Side-chain swaps in an antibody Fv against a thermonuclease family protein

The binder, an antibody Fv, covers a largely helical surface on a thermonuclease family protein from an uncultured Ruegeria species. Two helical stretches and nearby loops present hydrophobic side chains among acidic and amide groups. Nothing here is measured in a lab: every structure and outcome comes from computational prediction.

Target sequence: MKVPYIYRAHVTEIYDADTITVTVDQGFHGSLEELKIRLFGINAPEVRGPERPEGLISRDWLREQILGKDIIMQTFKAGRGKGKYGRWLANIYRSEGDEISLNDEMINLGLAKAADY

Starting Fv: VH: EVQLQQSGAELVKPGASVKLSCKASGYTSTNDVMHWVKQRPGRGLEWIGRIIPSVEFVKYNLKFKSKATLTVDKPSSTAYMQLSSLTSEDSAVYYCARSDSNNNLVIYYWGQGTTLTVSS VL: QAVVTQESALTTSPGETVTLTCRSSTGAVTERNYANWVQEKPRHLFTGLIGGTSYRIPGVPARFSGSLIGNKAALTITGAQTEDEAIYFCALVIDSNWVFGGGTKLTVL

Backbone model:
Amino acid sequence: MKVPYIYRAHVTEIYDADTITVTVDQGFHGSLEELKIRLFGINAPEVRGPERPEGLISRDWLREQILGKDIIMQTFKAGRGKGKYGRWLANIYRSEGDEISLNDEMINLGLAKAADY
Amino acid sequence: EVQLQQSGAELVKPGASVKLSCKASGYTSTNDVMHWVKQRPGRGLEWIGRIIPSVEFVKYNLKFKSKATLTVDKPSSTAYMQLSSLTSEDSAVYYCARSDSNNNLVIYYWGQGTTLTVSS
Amino acid sequence: QAVVTQESALTTSPGETVTLTCRSSTGAVTERNYANWVQEKPRHLFTGLIGGTSYRIPGVPARFSGSLIGNKAALTITGAQTEDEAIYFCALVIDSNWVFGGGTKLTVL
């Protein structure tokens, strides 16, 4: 069983609907600013190539939900240093105490597909 | 408090098309999801589809994909459903239903329903 | 195509606890089916009660709770009241579609 870590974060960029950039409550530390987050358990349509129309829909939705706002992240122990792409894996939530992640919302709204990593 | 006001009853002939409306009033959010549902006596409820107004993204139940067209007019907070090539099987009460802005997997508010009668 | 099944009718008495269930033809109901419960009263008055299995919609009386019991979604009314007499529908997300059950008519005598 993984031990989850819970962070409050500020969303500064959204590249696509499964990749975001955040600043975690540290301010002046570069390693905690501009932290790249891969949304756990989902694949969004690519924002380049043939999937671009669908990718932009999903990205624009996520931007309207959280860009420039504070969110709650649930990250996983030891996920980053072992990943192929070197990004942190997280479930994200709009607020403390929310039961349904934005990850799950996107799957059920058809904005992303479930993924097995 | 949010209210969903649907258009009035329709009596139409087979083969025609009809456009039903659902206007949201009160506090609204562009993050809401609008669902459409069909009710026939003895057949329960059937989900037709939903639209995400902020990005105008529609998902249809495959059964209704060639029957229903979902659109929105964001300035008026009004959702529309057009039903085409009407038959007697389309006679039903149609509801719009809306999710909460913070829980799009929670169907929260329901309109009063619009009765559609397809009769020759 | 998926079928969602509910009891057709249940009878209870004021003050009693009653549980309505919701079964999927495709398998066990889980948190990933995001069960919703909706109340229909006369003149097509629909009111959302529960979503995401157990999330009680604001304004819904605390006597309503949602859960998973065995392989089914469940709506429990703890201390039923006469105004709870209604038809109750469940809806499940199955293969990215919402599928409604046939509804349970609850009589409170």

Numbering is sequential along each chain. Binder residues carry VH or VL, and unlabelled residues belong to the target. Each design is built on and compared with the reference, the best design up to that point.

Grafting VH Ile52Thr and VH Asn103Glu onto the starting Fv greatly loosens its predicted grip. VH Ile52, in CDR-H2, rests against Leu109 and Leu111, while VH Asn103, in CDR-H3, grazes Ile100 and Glu105. The variant has no reliable pose. Lost hydrophobic contact or repulsion from Glu105 could be responsible.

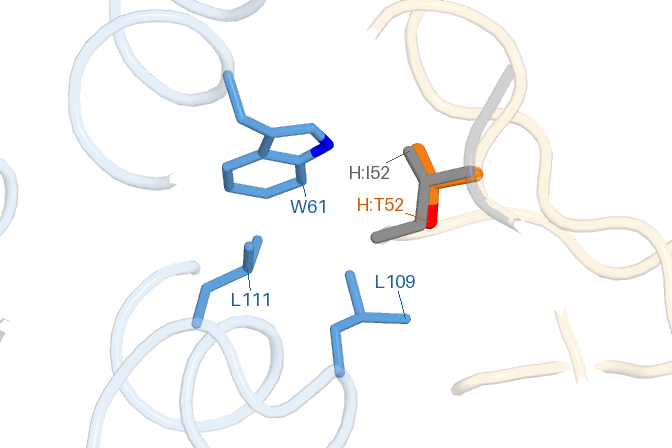
VH Ile52Thr laid onto the earlier pose by Trp61, Leu109 and Leu111, with the old side chain gray, the new one orange and target residues blue. Here and below, any dashes link polar atoms that lie close in one sampled model; some don't hold up in repeat predictions, and the text doesn't count them.

Taken together, VH Asn31Ser and VL Glu31Val appear to favor predicted binding, and both enter the reference. In CDR-H1, the smaller serine keeps the hydrogen bond to Gln65 but gives up the packing. VL position 31, in CDR-L1, makes no steady contact either way. Shedding a negative charge near an acidic surface may help, but neither swap is isolated.

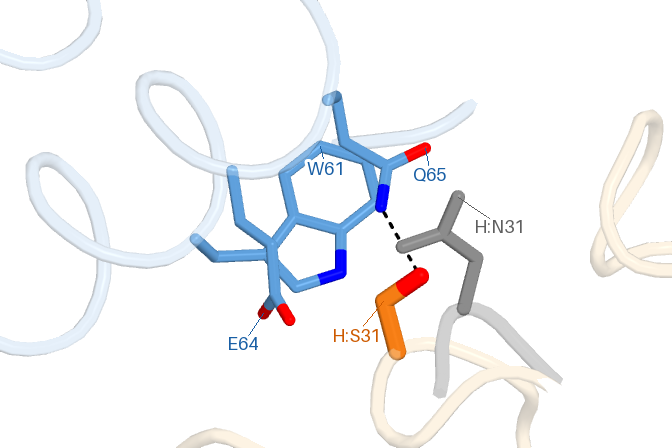
VH Asn31Ser beside Trp61, Glu64 and Gln65.

With VH Tyr108Lys in place, the binder is predicted to match the reference, and the swap is dropped. Neither side chain holds a contact from this CDR-H3 position, which probably explains the indifference.

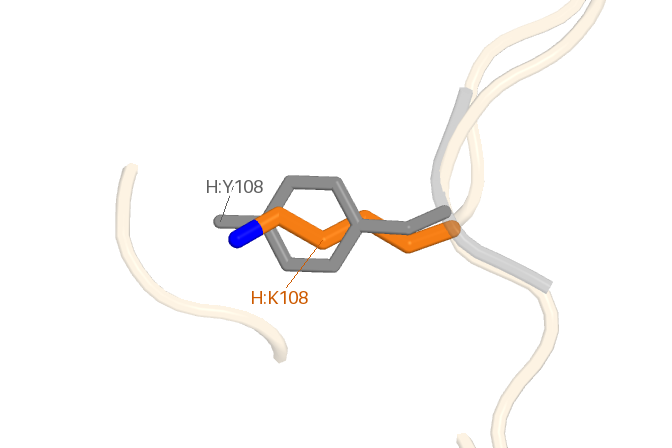
VH Tyr108Lys, with no target residue close enough to draw.

VH Asp32Ser gives a binder predicted to be tighter, which becomes the reference. Neither residue engages the target, but neighboring VH Ser31 gains a backbone hydrogen bond to Trp61. Removing the carboxylate may let CDR-H1 settle differently or ease longer-range repulsion.

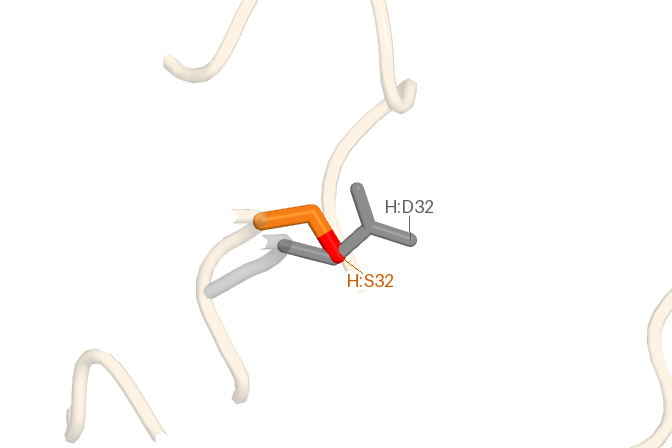
VH Asp32Ser, with no target residue in drawing range.

Once VH Asn104Gly and VL Ser96Ala are made, the modelled interaction is preserved, and the reference stays. Glycine gives up the CDR-H3 asparagine's hydrogen bonds to Glu105 and its packing on Glu105 and Leu109. In CDR-L3, the alanine settles against Asn108. VH Ser31 loses its bonds, but VH Ser101 now bonds to Glu105 and VH Thr30 to Gln65, which may compensate.

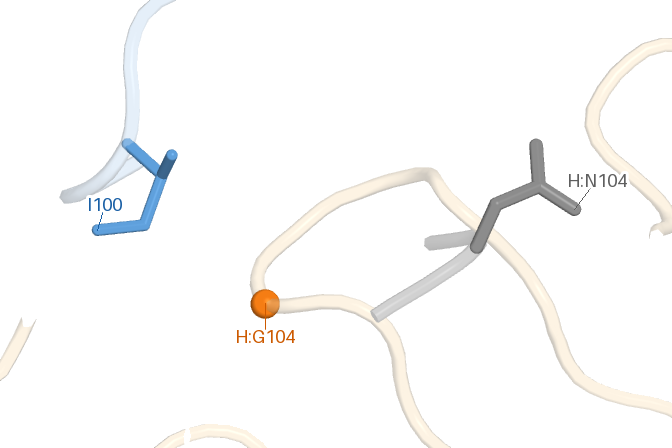
VH Asn104Gly near Ile100, with the old binder laid onto the new pose.

Adding VH Phe57Trp sharply loosens the predicted grip and is discarded. The CDR-H2 phenylalanine lies across Ile57, Gly110 and Leu111. Tryptophan keeps only Ile57, and VH Arg50 stops packing on Leu109. The larger ring seems to fit this patch poorly.

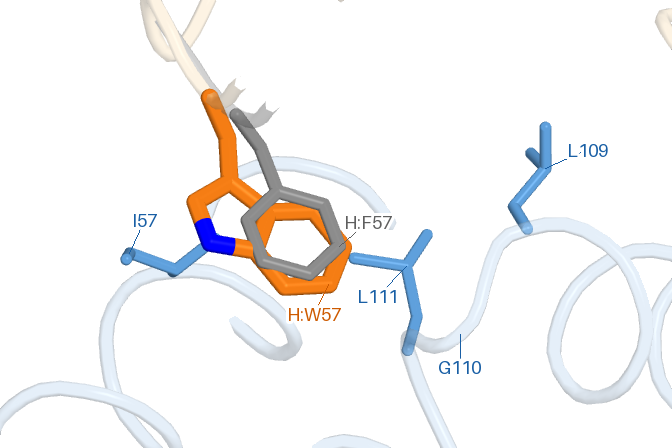
VH Phe57Trp with Ile57, Leu109, Gly110 and Leu111.

As a pair, VH Val55Arg and VH Leu105Ala strongly disfavor predicted binding and are set aside. In the reference, the CDR-H2 valine sits against Ile57 and Trp61, and the CDR-H3 leucine against Ile100, Glu105 and Asn108. No dependable pose emerges for the variant. A long charged side chain at one site and a lone methyl at the other could each spoil the packing.

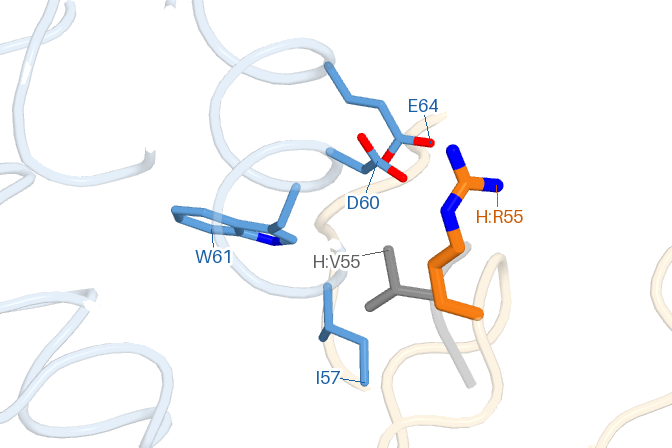
VH Val55Arg laid onto the earlier pose, among Ile57, Asp60, Trp61 and Glu64.

With VH Val55Ile and VH Leu105Phe in place, the binder is expected to fall far short of the reference, which stands. The isoleucine keeps Trp61 but loses Ile57, and the phenylalanine trades Ile100 for Leu109. VH Ile52 also leaves Leu111, and VH Ser31 loses its hydrogen bonds. Both swaps stay hydrophobic, so shape probably matters at one or both sites.

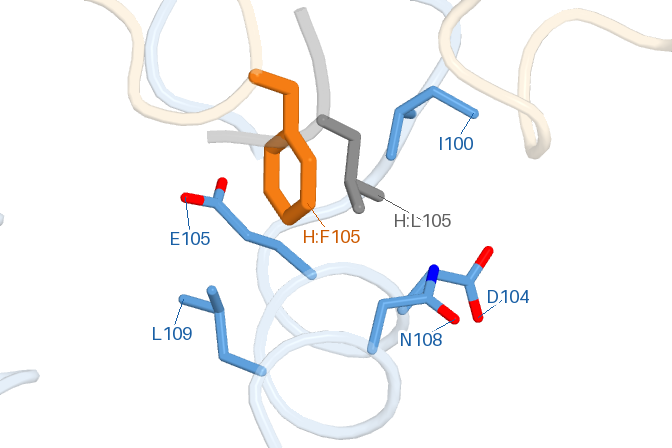
VH Leu105Phe with Ile100, Asp104, Glu105, Asn108 and Leu109.

The design with VH Ser31Met and VH Asn103Thr is predicted to bind more loosely and is not kept. Methionine only brushes Gln65 and Arg94, where serine bonded to Trp61 and Gln65 and lay against Glu64. Threonine loses the contact with Ile100, and VH Asn104 lets go of Glu105. The cost may be spread over both loops.

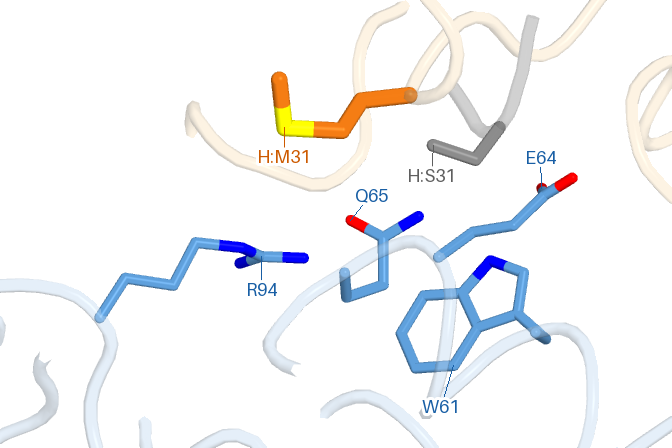
VH Ser31Met near Trp61, Glu64, Gln65 and Arg94.

Once VH Ser54Arg and VH Asn103Tyr are made, the computed interaction is badly undermined, so the reference stays. In CDR-H2, arginine turns serine's hydrogen bond with Glu64 into a salt bridge. The tyrosine leaves Ile100 and only skims Asp98, while VH Ser31 and VH Asn104 lose hydrogen bonds. The added bulk may unseat the loops by more than a salt bridge can repay.

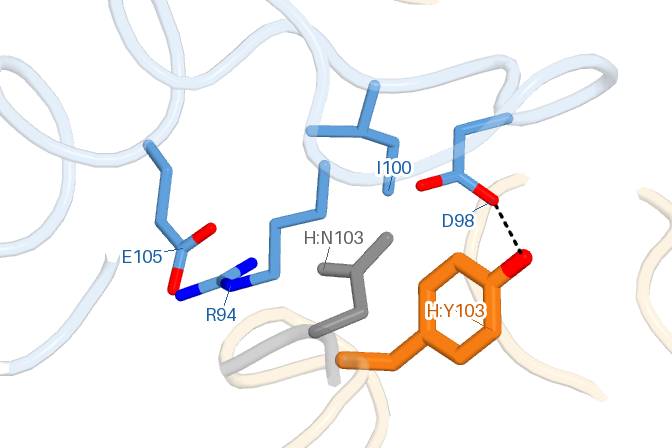
VH Asn103Tyr with Arg94, Asp98, Ile100 and Glu105.

Grafting VH Asn104His and VL Val93Tyr onto the reference loosens the predicted grip, and neither is retained. Histidine abandons Glu105, bonds to Arg94 and lies against Trp61 and Leu109. The CDR-L3 tyrosine packs on Asn108 and bonds to its backbone, where valine made only light contact. However, VH Ser31 and VH Ile52 lose Trp61, suggesting that one or both rings displace existing contacts.

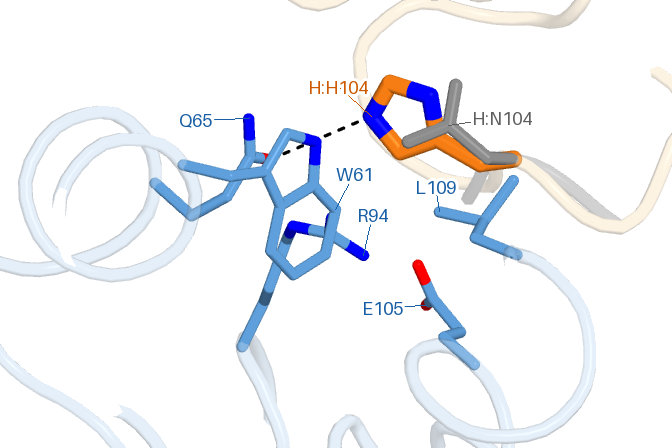
VH Asn104His among Trp61, Gln65, Arg94, Glu105 and Leu109.

Taken together, VH Asn102Ser and VL Trp98Glu favor predicted binding and join the reference. The CDR-H3 swap loses a backbone hydrogen bond to Arg94, and VL position 98, in CDR-L3, has no steady contact either way. VH Ser31 and VH Asn104 also lose bonds, while VL Arg32 gains packing on Asp104 and VL Ser96 bonds to the Ile107 backbone. A shift toward VL may be involved, but the contacts do not clearly explain the gain.

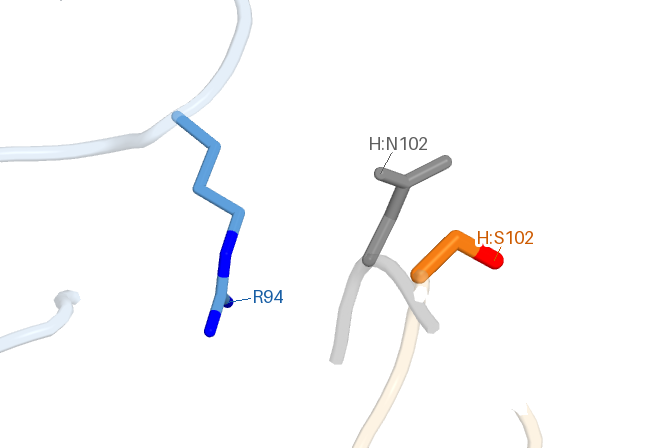
VH Asn102Ser beside Arg94.

With VH Asn104Gly alone, the binder is predicted to match the reference and is not carried forward. Hydrogen bonds to Gln65 and Glu105 disappear, but VH Thr30 and the VH Ser102 backbone take up the same partners. As before, other residues seem able to cover for this asparagine.

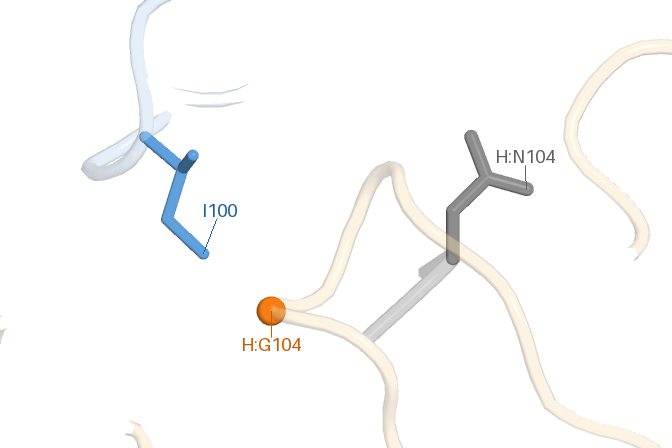
VH Asn104Gly near Ile100, with the earlier binder placed on the new pose.

VH Lys59His with VH Asp100Ser yields a binder predicted to be tighter, and it becomes the reference. In CDR-H2, histidine just reaches Leu109 and Gly110, where lysine had no steady contact. VH position 100, in CDR-H3, has none before or after. The light new contact or the removal of another carboxylate could account for the gain.

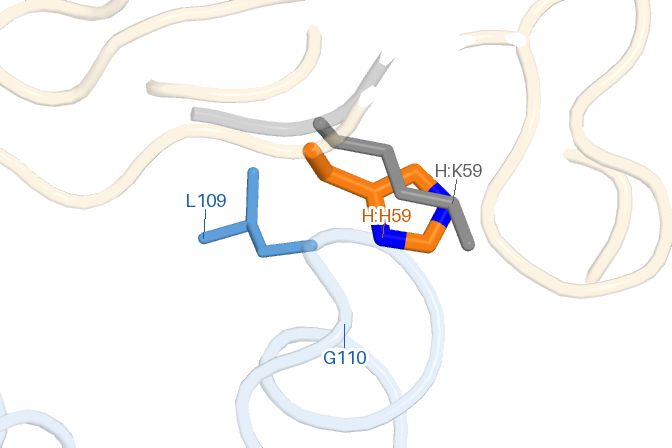
VH Lys59His beside Leu109 and Gly110.

Once VL Arg32Glu and VL Thr53Ser are made, the modelled interaction weakens, and both are dropped. In CDR-L1, a salt bridge to Asp104 becomes a meeting of like charges, although the packing and the backbone bond to Asn108 survive. In CDR-L2, serine loses threonine's hydrogen bond to Glu99. Either could contribute.

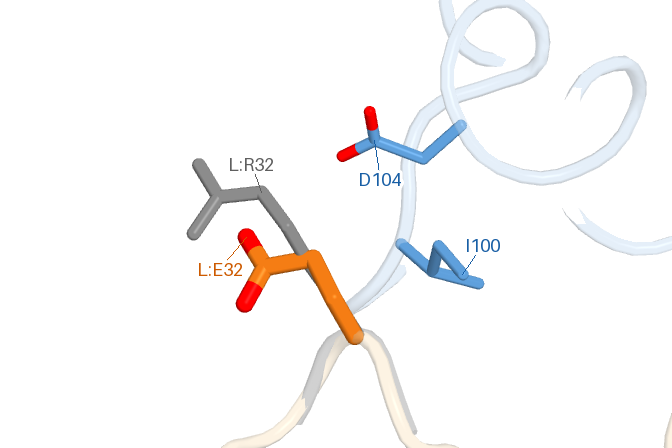
VL Arg32Glu with Ile100 and Asp104.

Adding VH Phe57Val greatly loosens the predicted grip, leaving the reference as it is. Valine reaches Ile57 but not Gly110 or Leu111, and VH Ile52 slips off Trp61. A smaller side chain thus loses the same two partners as the larger tryptophan, which points to a close fit for phenylalanine.

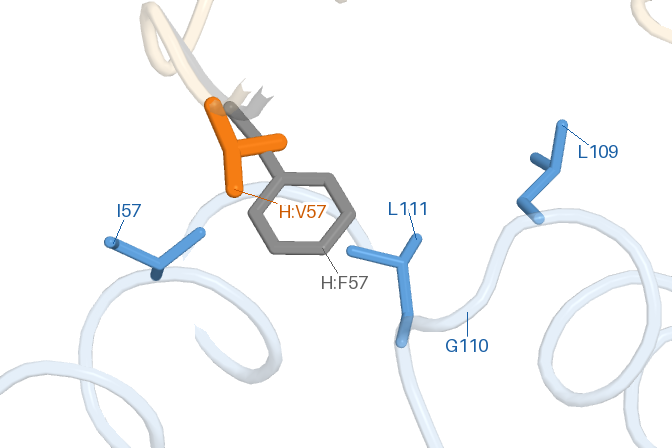
VH Phe57Val with Ile57, Leu109, Gly110 and Leu111.

Together, VH His59Tyr and VL Arg32Ile are predicted to be binding-neutral and are not adopted. Tyrosine packs against Gly110, while VH Ile52 loses Leu111. The VL isoleucine gives up the salt bridge but keeps the packing on Asp104 and the backbone bond to Asn108. The positive charge therefore looks dispensable, unless the tyrosine is offsetting its loss.

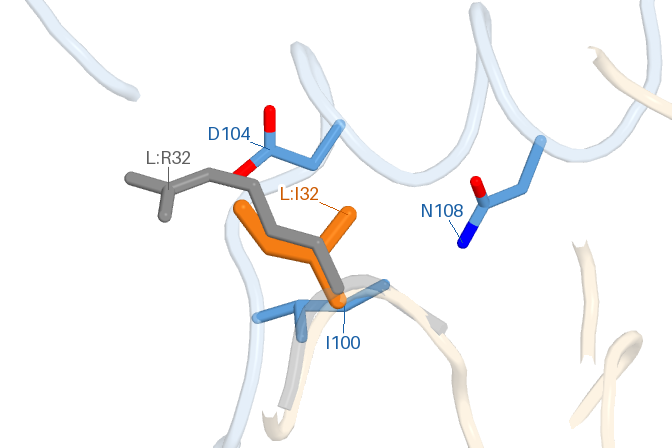
VL Arg32Ile with Ile100, Asp104 and Asn108.

The best design overall carries VH Asn31Ser, VH Asp32Ser, VH Lys59His, VH Asp100Ser, VH Asn102Ser, VL Glu31Val and VL Trp98Glu. It is predicted to bind far better than the starting Fv, with a confidently modelled interface in which VL Val31 now lies against Glu99 and Ile100.

Final Fv: VH: EVQLQQSGAELVKPGASVKLSCKASGYTSTSSVMHWVKQRPGRGLEWIGRIIPSVEFVHYNLKFKSKATLTVDKPSSTAYMQLSSLTSEDSAVYYCARSSSSNNLVIYYWGQGTTLTVSS VL: QAVVTQESALTTSPGETVTLTCRSSTGAVTVRNYANWVQEKPRHLFTGLIGGTSYRIPGVPARFSGSLIGNKAALTITGAQTEDEAIYFCALVIDSNEVFGGGTKLTVL

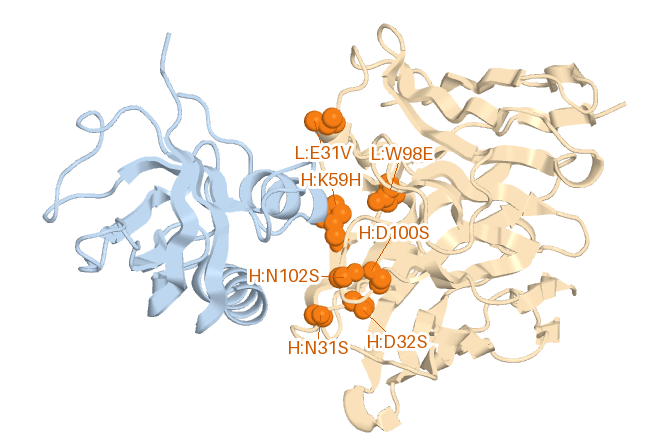
The final complex, with the target pale blue, the binder pale orange and side chains that differ from the start as orange spheres.

The predictions favor a closely fitted hydrophobic core. The clearest preference is VH Phe57, spanning Ile57, Gly110 and Leu111. Medium-sized aliphatic side chains accompany it: VH Ile52 on Trp61 and Leu111, VH Val55 on Ile57, Asp60 and Trp61, and VH Leu105 on Glu105, Asn108 and Leu109. These three are only ever changed in paired swaps, so their individual weight is uncertain.

Around that core, the favored design uses small hydroxyl side chains to meet acids, with VH Ser54 at Glu64 and VL Thr53 at Glu99. VH Arg50 and VL Ser96 bond to the target backbone from Ile107 to Leu109. VL position 32, facing Asp104, appears to accept arginine or isoleucine, and VH position 104 asparagine or glycine.

The predictions also favor neutral replacements for acids just outside the contact area, most clearly at VH position 32, though the accepted VL Trp98Glu shows this is no blanket rule. They weigh against resizing VH Phe57, placing a carboxylate opposite Asp104, and adding bulk that gains one contact while disturbing others. VH Asn103 also looks best left alone, since every design that changes it fares worse, albeit always alongside a second swap.